The site on this archaeal ribonucleoprotein poses a mixed chemical problem: arginines, an aspartate and several hydrogen-bonding side chains lie beside a tyrosine and small nonpolar patches. An antibody Fv has to cover this surface while finding partners for the polar groups it buries. All structures and effects below come from a structure prediction model, and real binding may differ.

Target sequence: MEPSRKPLNMLARQLNSYISVMLKNGVEYKGTMIHCDSYMNVILDKASEHYNGELIANYGQILVRGNNILYIILDATRKK

Starting Fv: VH: QVQLQESGAEVMKPGASVKISCKATGYTFTDYFMEWMKQRPGGGLEYIGEINADTGQPYYNEKFKGKATFTADTSSNTAYMQLSSLTSEDSAVYYCARNDQDDSYWGQGTTLTVSS VL: DIELTQSPATLSVTPGDSVSLSCRASQSIDDSLHWYQQKSHEPPRLLIKYASDLASGIPSRFSGSGSGTDFTLSINSVETEDFGMYFCGQVYTSPRTFGGGTKLEIK

Predicted starting complex, target first:
Amino acid sequence: MEPSRKPLNMLARQLNSYISVMLKNGVEYKGTMIHCDSYMNVILDKASEHYNGELIANYGQILVRGNNILYIILDATRKK
Amino acid sequence: QVQLQESGAEVMKPGASVKISCKATGYTFTDYFMEWMKQRPGGGLEYIGEINADTGQPYYNEKFKGKATFTADTSSNTAYMQLSSLTSEDSAVYYCARNDQDDSYWGQGTTLTVSS
Amino acid sequence: DIELTQSPATLSVTPGDSVSLSCRASQSIDDSLHWYQQKSHEPPRLLIKYASDLASGIPSRFSGSGSGTDFTLSINSVETEDFGMYFCGQVYTSPRTFGGGTKLEIK
């Protein structure tokens, strides 16, 4: 058995937690994850959009497609 | 070597309930979601929903809320789907599946026949 | 829910022919479309991920293209083991949905 490639399992445990999602195109979304599925599609509540560390926009709820995600930060308490 | 082994075919009367099992081997059961699908003869596939095998949190397609109930037993690496209040419209092949962005593994299917 | 419409319903061909199968989504799903093959009495088998990525172990005669709402599965030089049902399925949003299928049969 290979070591687990556990990004989904670790992500799923962060339901209702504040996370940061970096997309392949350089956009970052931050918000409370209220849903995730087996394809790593996530819904963020009270989401904000960031680019190069700058706040671009705020949203209510957004859907982030798993295929667009580069990585996810599970401890998003530090910002720059 | 991922394998999903479903329980055997069932013949049931209208109004009954049935519980279908899906035993997972060849991977860490709690690392993945388990999906459930329905396929009627000659028809396309329908997604019933999925369960997070780690937390037990289910998601149900609205069409199947009240019909299907998912559970997972981490001690036996087995997912379950219960179908309640059976009608002839529930006659189908039911699959469990472990699908994600990279891979797709399906059980062999469980045929359910509901007849009076 | 996102509807997927597959066409044609049946496609009759001779081994060696090249074919294309169509799947159209009721709204844009970017590239979040998978293609499956299903032979009689077997579960579905993943062929193509995310519109164009060949799944592991799938022969290179299978290819996929498209994005947004219009998607195509192509089989270059059909072989006898390719006959069966083909389904598209979207992984863009919950609930997952599937097309009605295209039957590829021997002429």
């Amino acid at each position: 058995m290979e070591p687990s490639r556990k990004p989904l399992n670790m992500l799923a445990r962060q339901l209702n937690s504040y996370i940061s999602v970096m997309l392949k195109n350089g956009v970052e979304y931050k918000g409370t994850m209220i849903h995730c599925d087996s394809y790593m599609n996530v819904i963020l509540d009270k989401a904000s959009e960031h680019y190069n560390g700058e706040l671009i926009a705020n949203y209510g709820q957004i859907l982030v497609r798993g295929n667009n995600i580069l990585y996810i930060i599970l401890d998003a308490t530090r910002k720059k | 070597q991922v394998q999903l082994q479903e329980s055997g075919a069932e013949v049931m009367k209208p109004g009954a309930s049935v519980k279908i099992s899906c035993k997972a081997t060849g991977y860490t059961f709690t690392d993945y979601f388990m999906e459930w699908m329905k396929q009627r003869p000659g028809g396309g596939l329908e997604y019933i929903g999925e369960i997070n095998a780690d937390t037990g949190q289910p998601y149900y397609n609205e069409k199947f809320k009240g019909k299907a109930t998912f559970t997972a037993d981490t001690s036996s690496n087995t997912a379950y789907m219960q179908l309640s209040s059976l009608t002839s419209e529930d006659s189908a092949v039911y699959y469990c599946a472990r699908n994600d962005q990279d891979d797709s593994y399906w059980g062999q299917g469980t045929t359910l026949t509901v007849s009076s | 829910d996102i509807e997927l419409t597959q066409s044609p319903a049946t496609l009759s061909v001779t081994p060696g022919d090249s074919v294309s199968l169509s799947c159209r989504a009721s709204q844009s799903i970017d590239d979040s479309l998978h293609w499956y093959q299903q032979k009689s009495h077997e579960p579905p088998r993943l062929l193509i991920k995310y519109a164009s990525d060949l799944a592991s172990g799938i022969p290179s005669r299978f290819s996929g293209s498209g994005s947004g709402t219009d998607f195509t599965l192509s089989i270059n030089s059909v072989e006898t083991e390719d006959f069966g049902m083909y389904f598209c399925g979207q992984v863009y949003t919950s609930p997952r949905t599937f097309g009605g299928g295209t039957k590829l049969e021997i002429k």

Heavy- and light-chain residues carry the prefixes H: and L:, target residues have none, and numbering is sequential along each chain. Initially the heavy chain covers the helix bearing L8, N9, A12 and R13 and reaches the loop residues S38 and Y39. The light chain meets D37, Y39, N41, R65 and N67.

Step 1 tests H:E35Y, replacing a CDR-H1 glutamate that hydrogen-bonds to S38. The variant is inferior by the score. It has no reliable pose, so its contacts are unknown, but a bulky ring plausibly fits poorly where a carboxylate meets the serine hydroxyl.

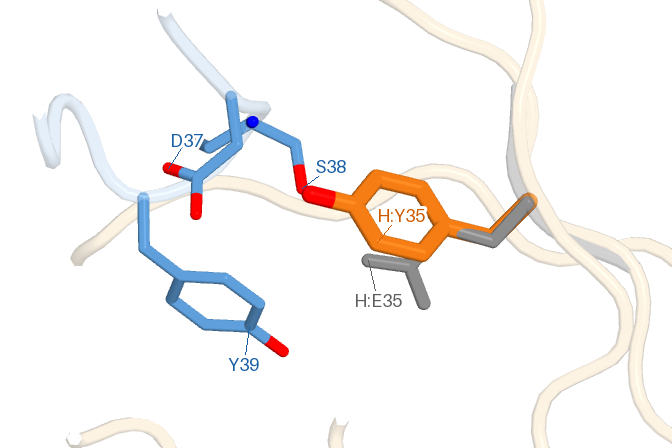
H:E35Y, overlaid on the earlier pose near D37, S38 and Y39, with the old side chain gray, the new one orange and target residues blue. Throughout, dashed lines are the polar contacts of just the one model drawn; the text follows the consensus of the predictions, so the two can differ.

Step 2 introduces L:Y92M in CDR-L3, where the tyrosine rests against R65. The result is a predicted gain, and the substitution is kept. Methionine preserves the R65 contact, and its backbone hydrogen-bonds to N41. A flexible, unbranched side chain may settle more easily beside the arginine.

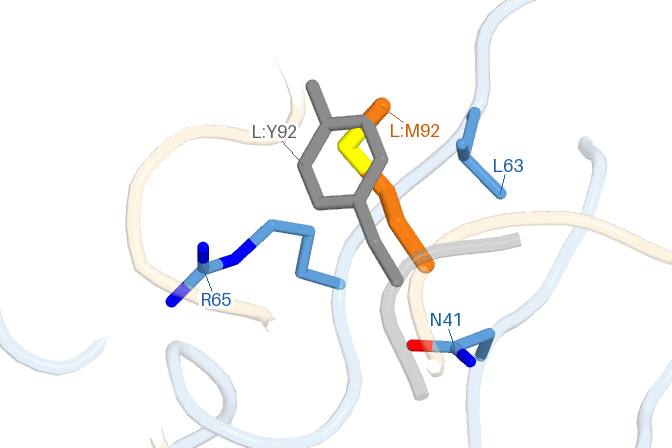
L:Y92M with N41, L63 and R65.

In step 3, H:D31R+H:D54Y replaces two aspartates facing the helix: H:D31 hydrogen-bonds to N9 and H:D54 forms a salt bridge with R13. The pair is predicted to destabilize the complex. H:R31 only grazes E2, L8 and N9, while H:Y54 lies against N9 and R13 and hydrogen-bonds to the latter. Contacts with K6, A12 and S38 are lost elsewhere. Removing two negative charges near a basic stretch is a likely cost, though the substitutions cannot be judged separately.

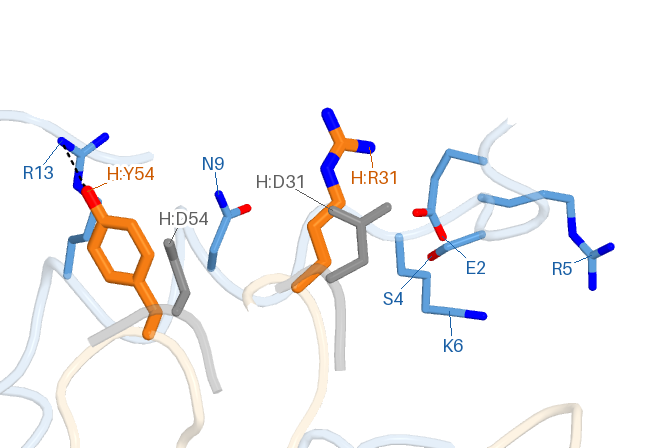
H:D31R+H:D54Y with E2, K6, N9 and R13.

Step 4 makes L:D30F at a CDR-L1 aspartate that lies along R65 and pairs with its charge. The score is essentially unchanged, and the aspartate stays. Phenylalanine keeps the packing without the salt bridge, and H:Y32 loses contact with K6. This charge pair appears dispensable, perhaps because L:D31 also serves R65.

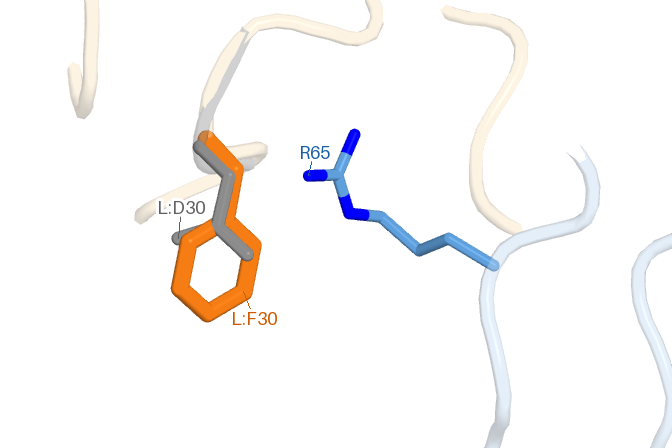
L:D30F beside R65.

Step 5 combines H:T55A+L:Y50N, at residues that lean on R13 and N67, respectively. A large predicted loss follows, with no dependable pose. Both replacements are smaller and may leave their partners poorly covered, but either could be responsible.

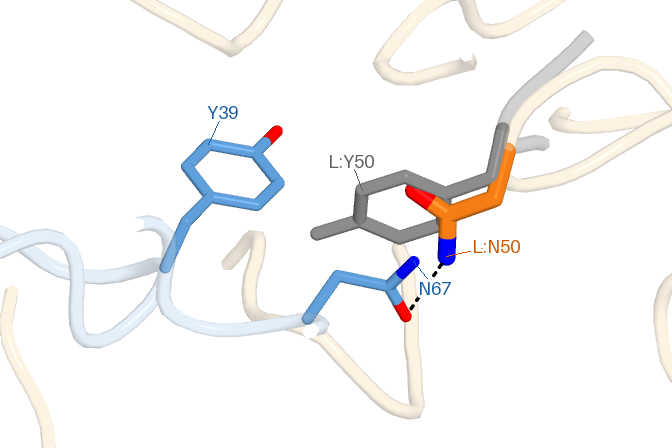
L:Y50N with Y39 and N67.

Step 6 tries H:D100E+L:S94N. The CDR-H3 aspartate forms a salt bridge with K6, and the CDR-L3 serine hydrogen-bonds to H35. This variant is expected to be a much weaker binder. The model cannot place it with confidence, so no contacts explain why two chemically mild substitutions cost so much.

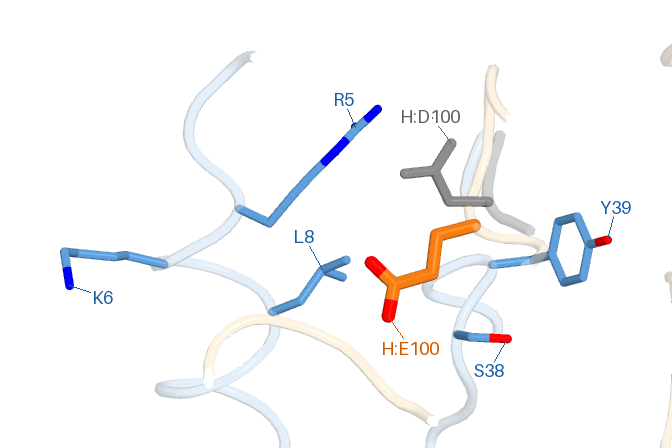
H:D100E with R5, K6, L8, S38 and Y39.

Step 7, H:D54S+H:D100E+L:D30Q, alters the salt-bridge partners of R13, K6 and R65, in that order. It is far inferior by the score, and its pose is again uncertain. Sharing H:D100E with step 6 suggests that the extra methylene is poorly tolerated, although it is never tested alone and two charges also disappear here.

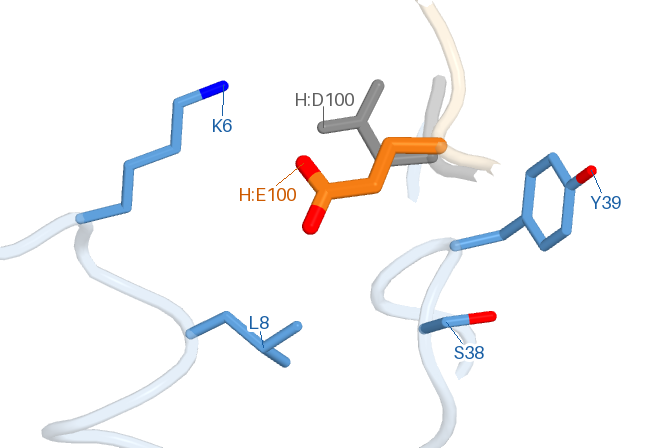
H:D100E, overlaid on the earlier pose near K6, L8, S38 and Y39.

Step 8 applies L:S32D+L:S94Q to serines that hydrogen-bond to R65 and H35, respectively. Together they are predicted to stabilize the complex, and both carry forward. L:D32 now forms a salt bridge with R65, and L:Q94 keeps the H35 bond while reaching D37. Better charge pairing and added coverage plausibly outweigh the loss of the H:Y32 contact with K6 and the L:M92 contact with R65.

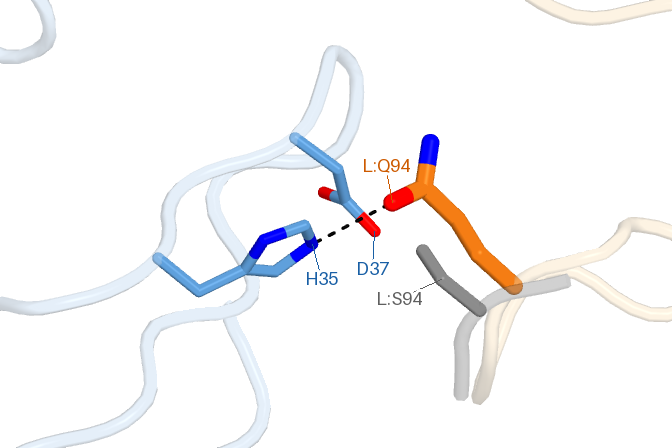
L:S94Q with H35 and D37.

Step 9 neutralizes two CDR-H3 aspartates with H:D100N+H:D103N. In the best design so far, H:D100 only brushes S38 and Y39, and H:D103 sits near the like-charged E2. The prediction hardly moves, and the pair is not adopted. H:N100 remains marginal, H:N103 has no stable contact, and L:M92 returns to R65. Neither charge seems important in this design.

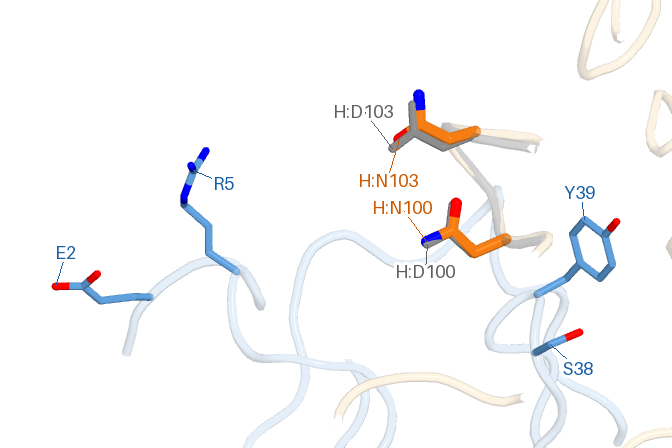
H:D100N+H:D103N with E2, R5, S38 and Y39.

Step 10 tests H:N99P+H:Q101M+L:D30G. Both heavy-chain residues touch Y39, H:Q101 also hydrogen-bonds to the G66 backbone, and L:D30 pairs with R65. The outcome is a predicted loss. H:P99 contacts S38 and Y39, H:M101 spans Y39, M40 and G66, and L:M92 regains R65. However, L:G30 scarcely reaches R65, and the H:E35 bond to S38 disappears. Proline may distort the loop and glycine gives up packing, but their shares are unresolved.

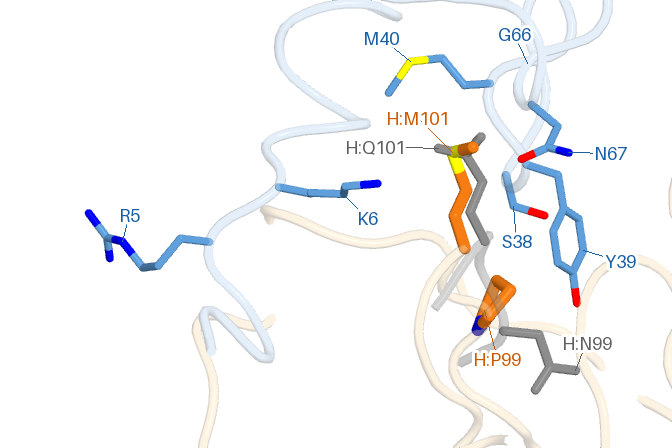
H:Q101M and H:N99P with S38, Y39, M40 and G66.

Step 11 introduces H:Y32F+H:D54L+H:N99F. Beforehand, the H:Y32 backbone hydrogen-bonds to N9, H:D54 touches N9 and pairs with R13, and H:N99 rests on Y39. A weaker binder is expected. H:F32 makes no lasting contact, H:L54 merely packs against R13, and H:F99 stays on Y39. Elsewhere H:D31 gains N9 and H:F33 gains C36, while L:Q94 loses D37. The missing R13 salt bridge is one likely cause, consistent with steps 3 and 7.

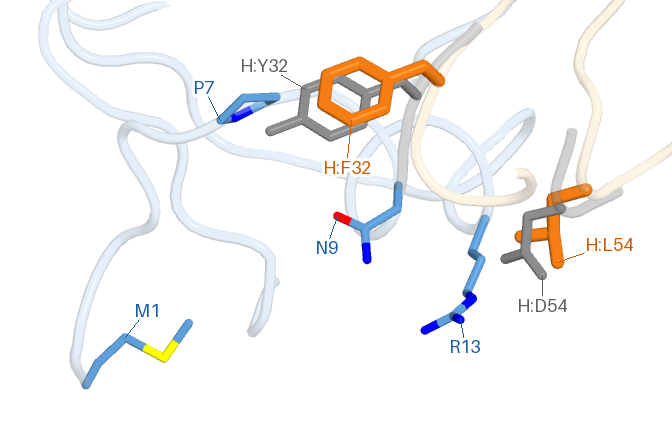
H:D54L and H:Y32F with P7, N9 and R13.

Step 12 makes H:D31W+H:Q101M+L:D30Y. Here H:D31 touches P7, H:Q101 engages Y39 and the G66 backbone, and L:D30 forms its salt bridge with R65. The variant is superior by the score and becomes the best design so far. H:W31 covers P7 and N9 and makes backbone-to-backbone hydrogen bonds with L8 and N9. H:M101 lies across Y39, M40 and G66, and L:Y30 against R65. H:D54 also gains a bond to N9, and L:M92 recovers R65. Broader packing probably repays the lost polar contacts, although no single substitution can be credited; H:Q101M was also part of the loss in step 10.

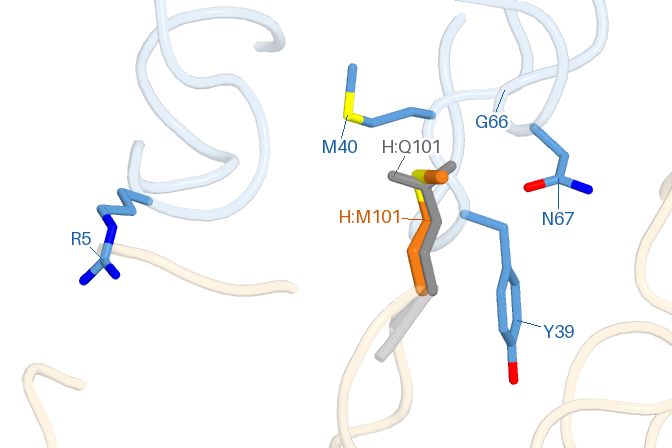
H:Q101M with R5, Y39, M40, G66 and N67.

Step 13 tests H:N99I alone, at an asparagine whose backbone now hydrogen-bonds to S38. It is predicted to destabilize the complex severely. Isoleucine touches Y39, but the S38 bond is absent. Contacts along the helix also shift: H:Y32 and H:N52 gain N9, while H:D54 loses its bond to N9 and H:F33 loses A12. Together with the proline and phenylalanine variants, this suggests that a small polar residue supports the loop geometry better than a hydrophobic one.

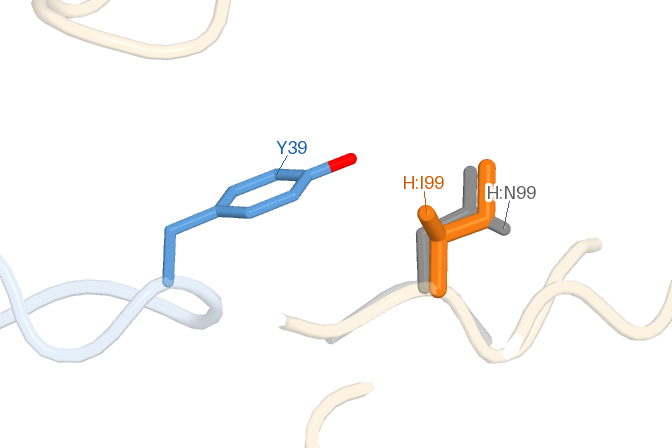
H:N99I beside Y39.

Step 14, L:M92Y, restores the original tyrosine where methionine touches R65 and bonds to N41 through its backbone. The reversion brings a predicted loss. Tyrosine retains both interactions and adds L63, so the contacts do not explain the result. It does agree with step 2, and it shows that the N41 bond is not unique to methionine.

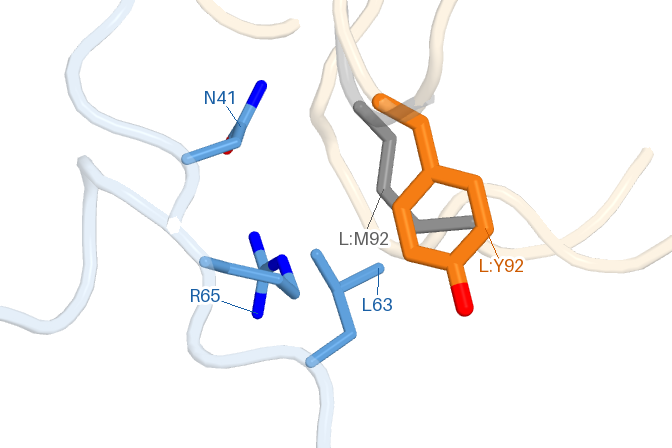
L:M92Y with N41, L63 and R65.

Step 15 combines H:N52Q+H:D54E+H:D103N. H:N52 barely reaches A12, H:D54 hydrogen-bonds to N9 and pairs with R13, and H:D103 has no steady partner. The variant is expected to be a stronger binder, and all three substitutions are kept. H:Q52 packs against N9 and A12, H:E54 preserves the aspartate's interactions, and H:N103 remains out of contact. H:T55 picks up A12 as H:F33 releases it, and H:M101 and H:D102 meet R5. The longer CDR-H2 side chains may fit the helix better without sacrificing charge, though the three effects are not separated.

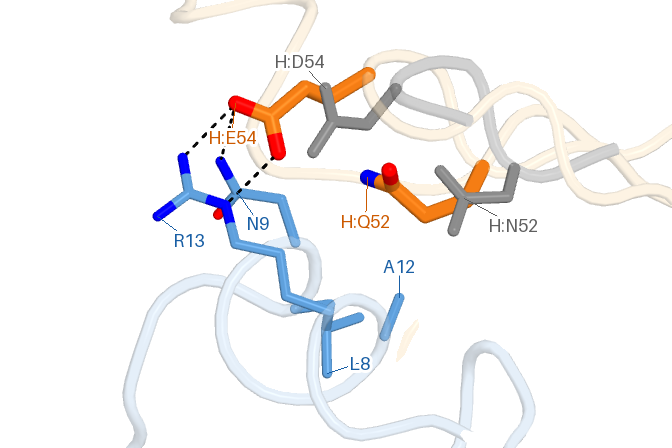
H:D54E and H:N52Q with L8, N9, A12 and R13.

This design is the best overall, far superior to the start by the score, and its interface is modelled with confidence. It carries H:D31W+H:N52Q+H:D54E+H:Q101M+H:D103N and L:D30Y+L:S32D+L:Y92M+L:S94Q.

Final Fv: VH: QVQLQESGAEVMKPGASVKISCKATGYTFTWYFMEWMKQRPGGGLEYIGEIQAETGQPYYNEKFKGKATFTADTSSNTAYMQLSSLTSEDSAVYYCARNDMDNSYWGQGTTLTVSS VL: DIELTQSPATLSVTPGDSVSLSCRASQSIYDDLHWYQQKSHEPPRLLIKYASDLASGIPSRFSGSGSGTDFTLSINSVETEDFGMYFCGQVMTQPRTFGGGTKLEIK

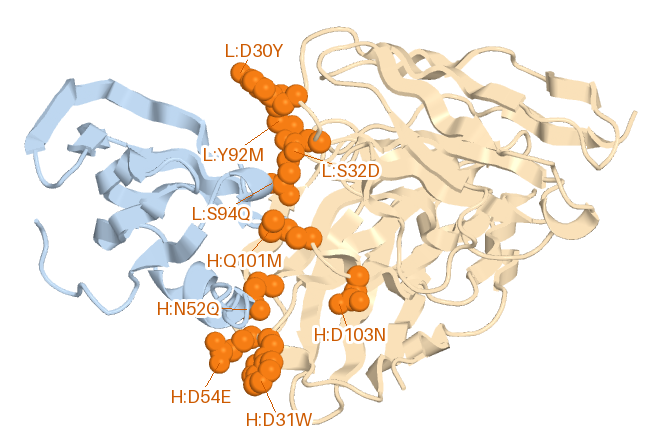
The final complex, with the target pale blue, the binder pale orange and side chains that differ from the start as orange spheres.

Against this target, the predictions favor carboxylates at specific polar sites: H:E35 and H:E50 for S38, H:E54 for R13 and N9, H:D102 for R5, and L:D31 and L:D32 for R65. Around them they favor large packing groups, with H:W31 on P7, H:F33 on L8, D37 and S38, H:M101 on R5, Y39 and G66, and L:Y50 on N67. L:V91 and L:R96 also enclose Y39. Beside R65, light-chain position 30 accepts an aromatic ring, whereas position 92 prefers methionine to tyrosine. Glutamines at H:52 and L:94 reach N9 and A12, and H35 and D37, respectively, though each arrives with other substitutions.

The clearest choices to avoid are tyrosine at H:35 and a hydrophobic residue, especially isoleucine, in place of H:N99. Evidence from combined substitutions also argues against removing the acid at H:54, lengthening H:D100 to glutamate, and shrinking H:T55 and L:Y50 together.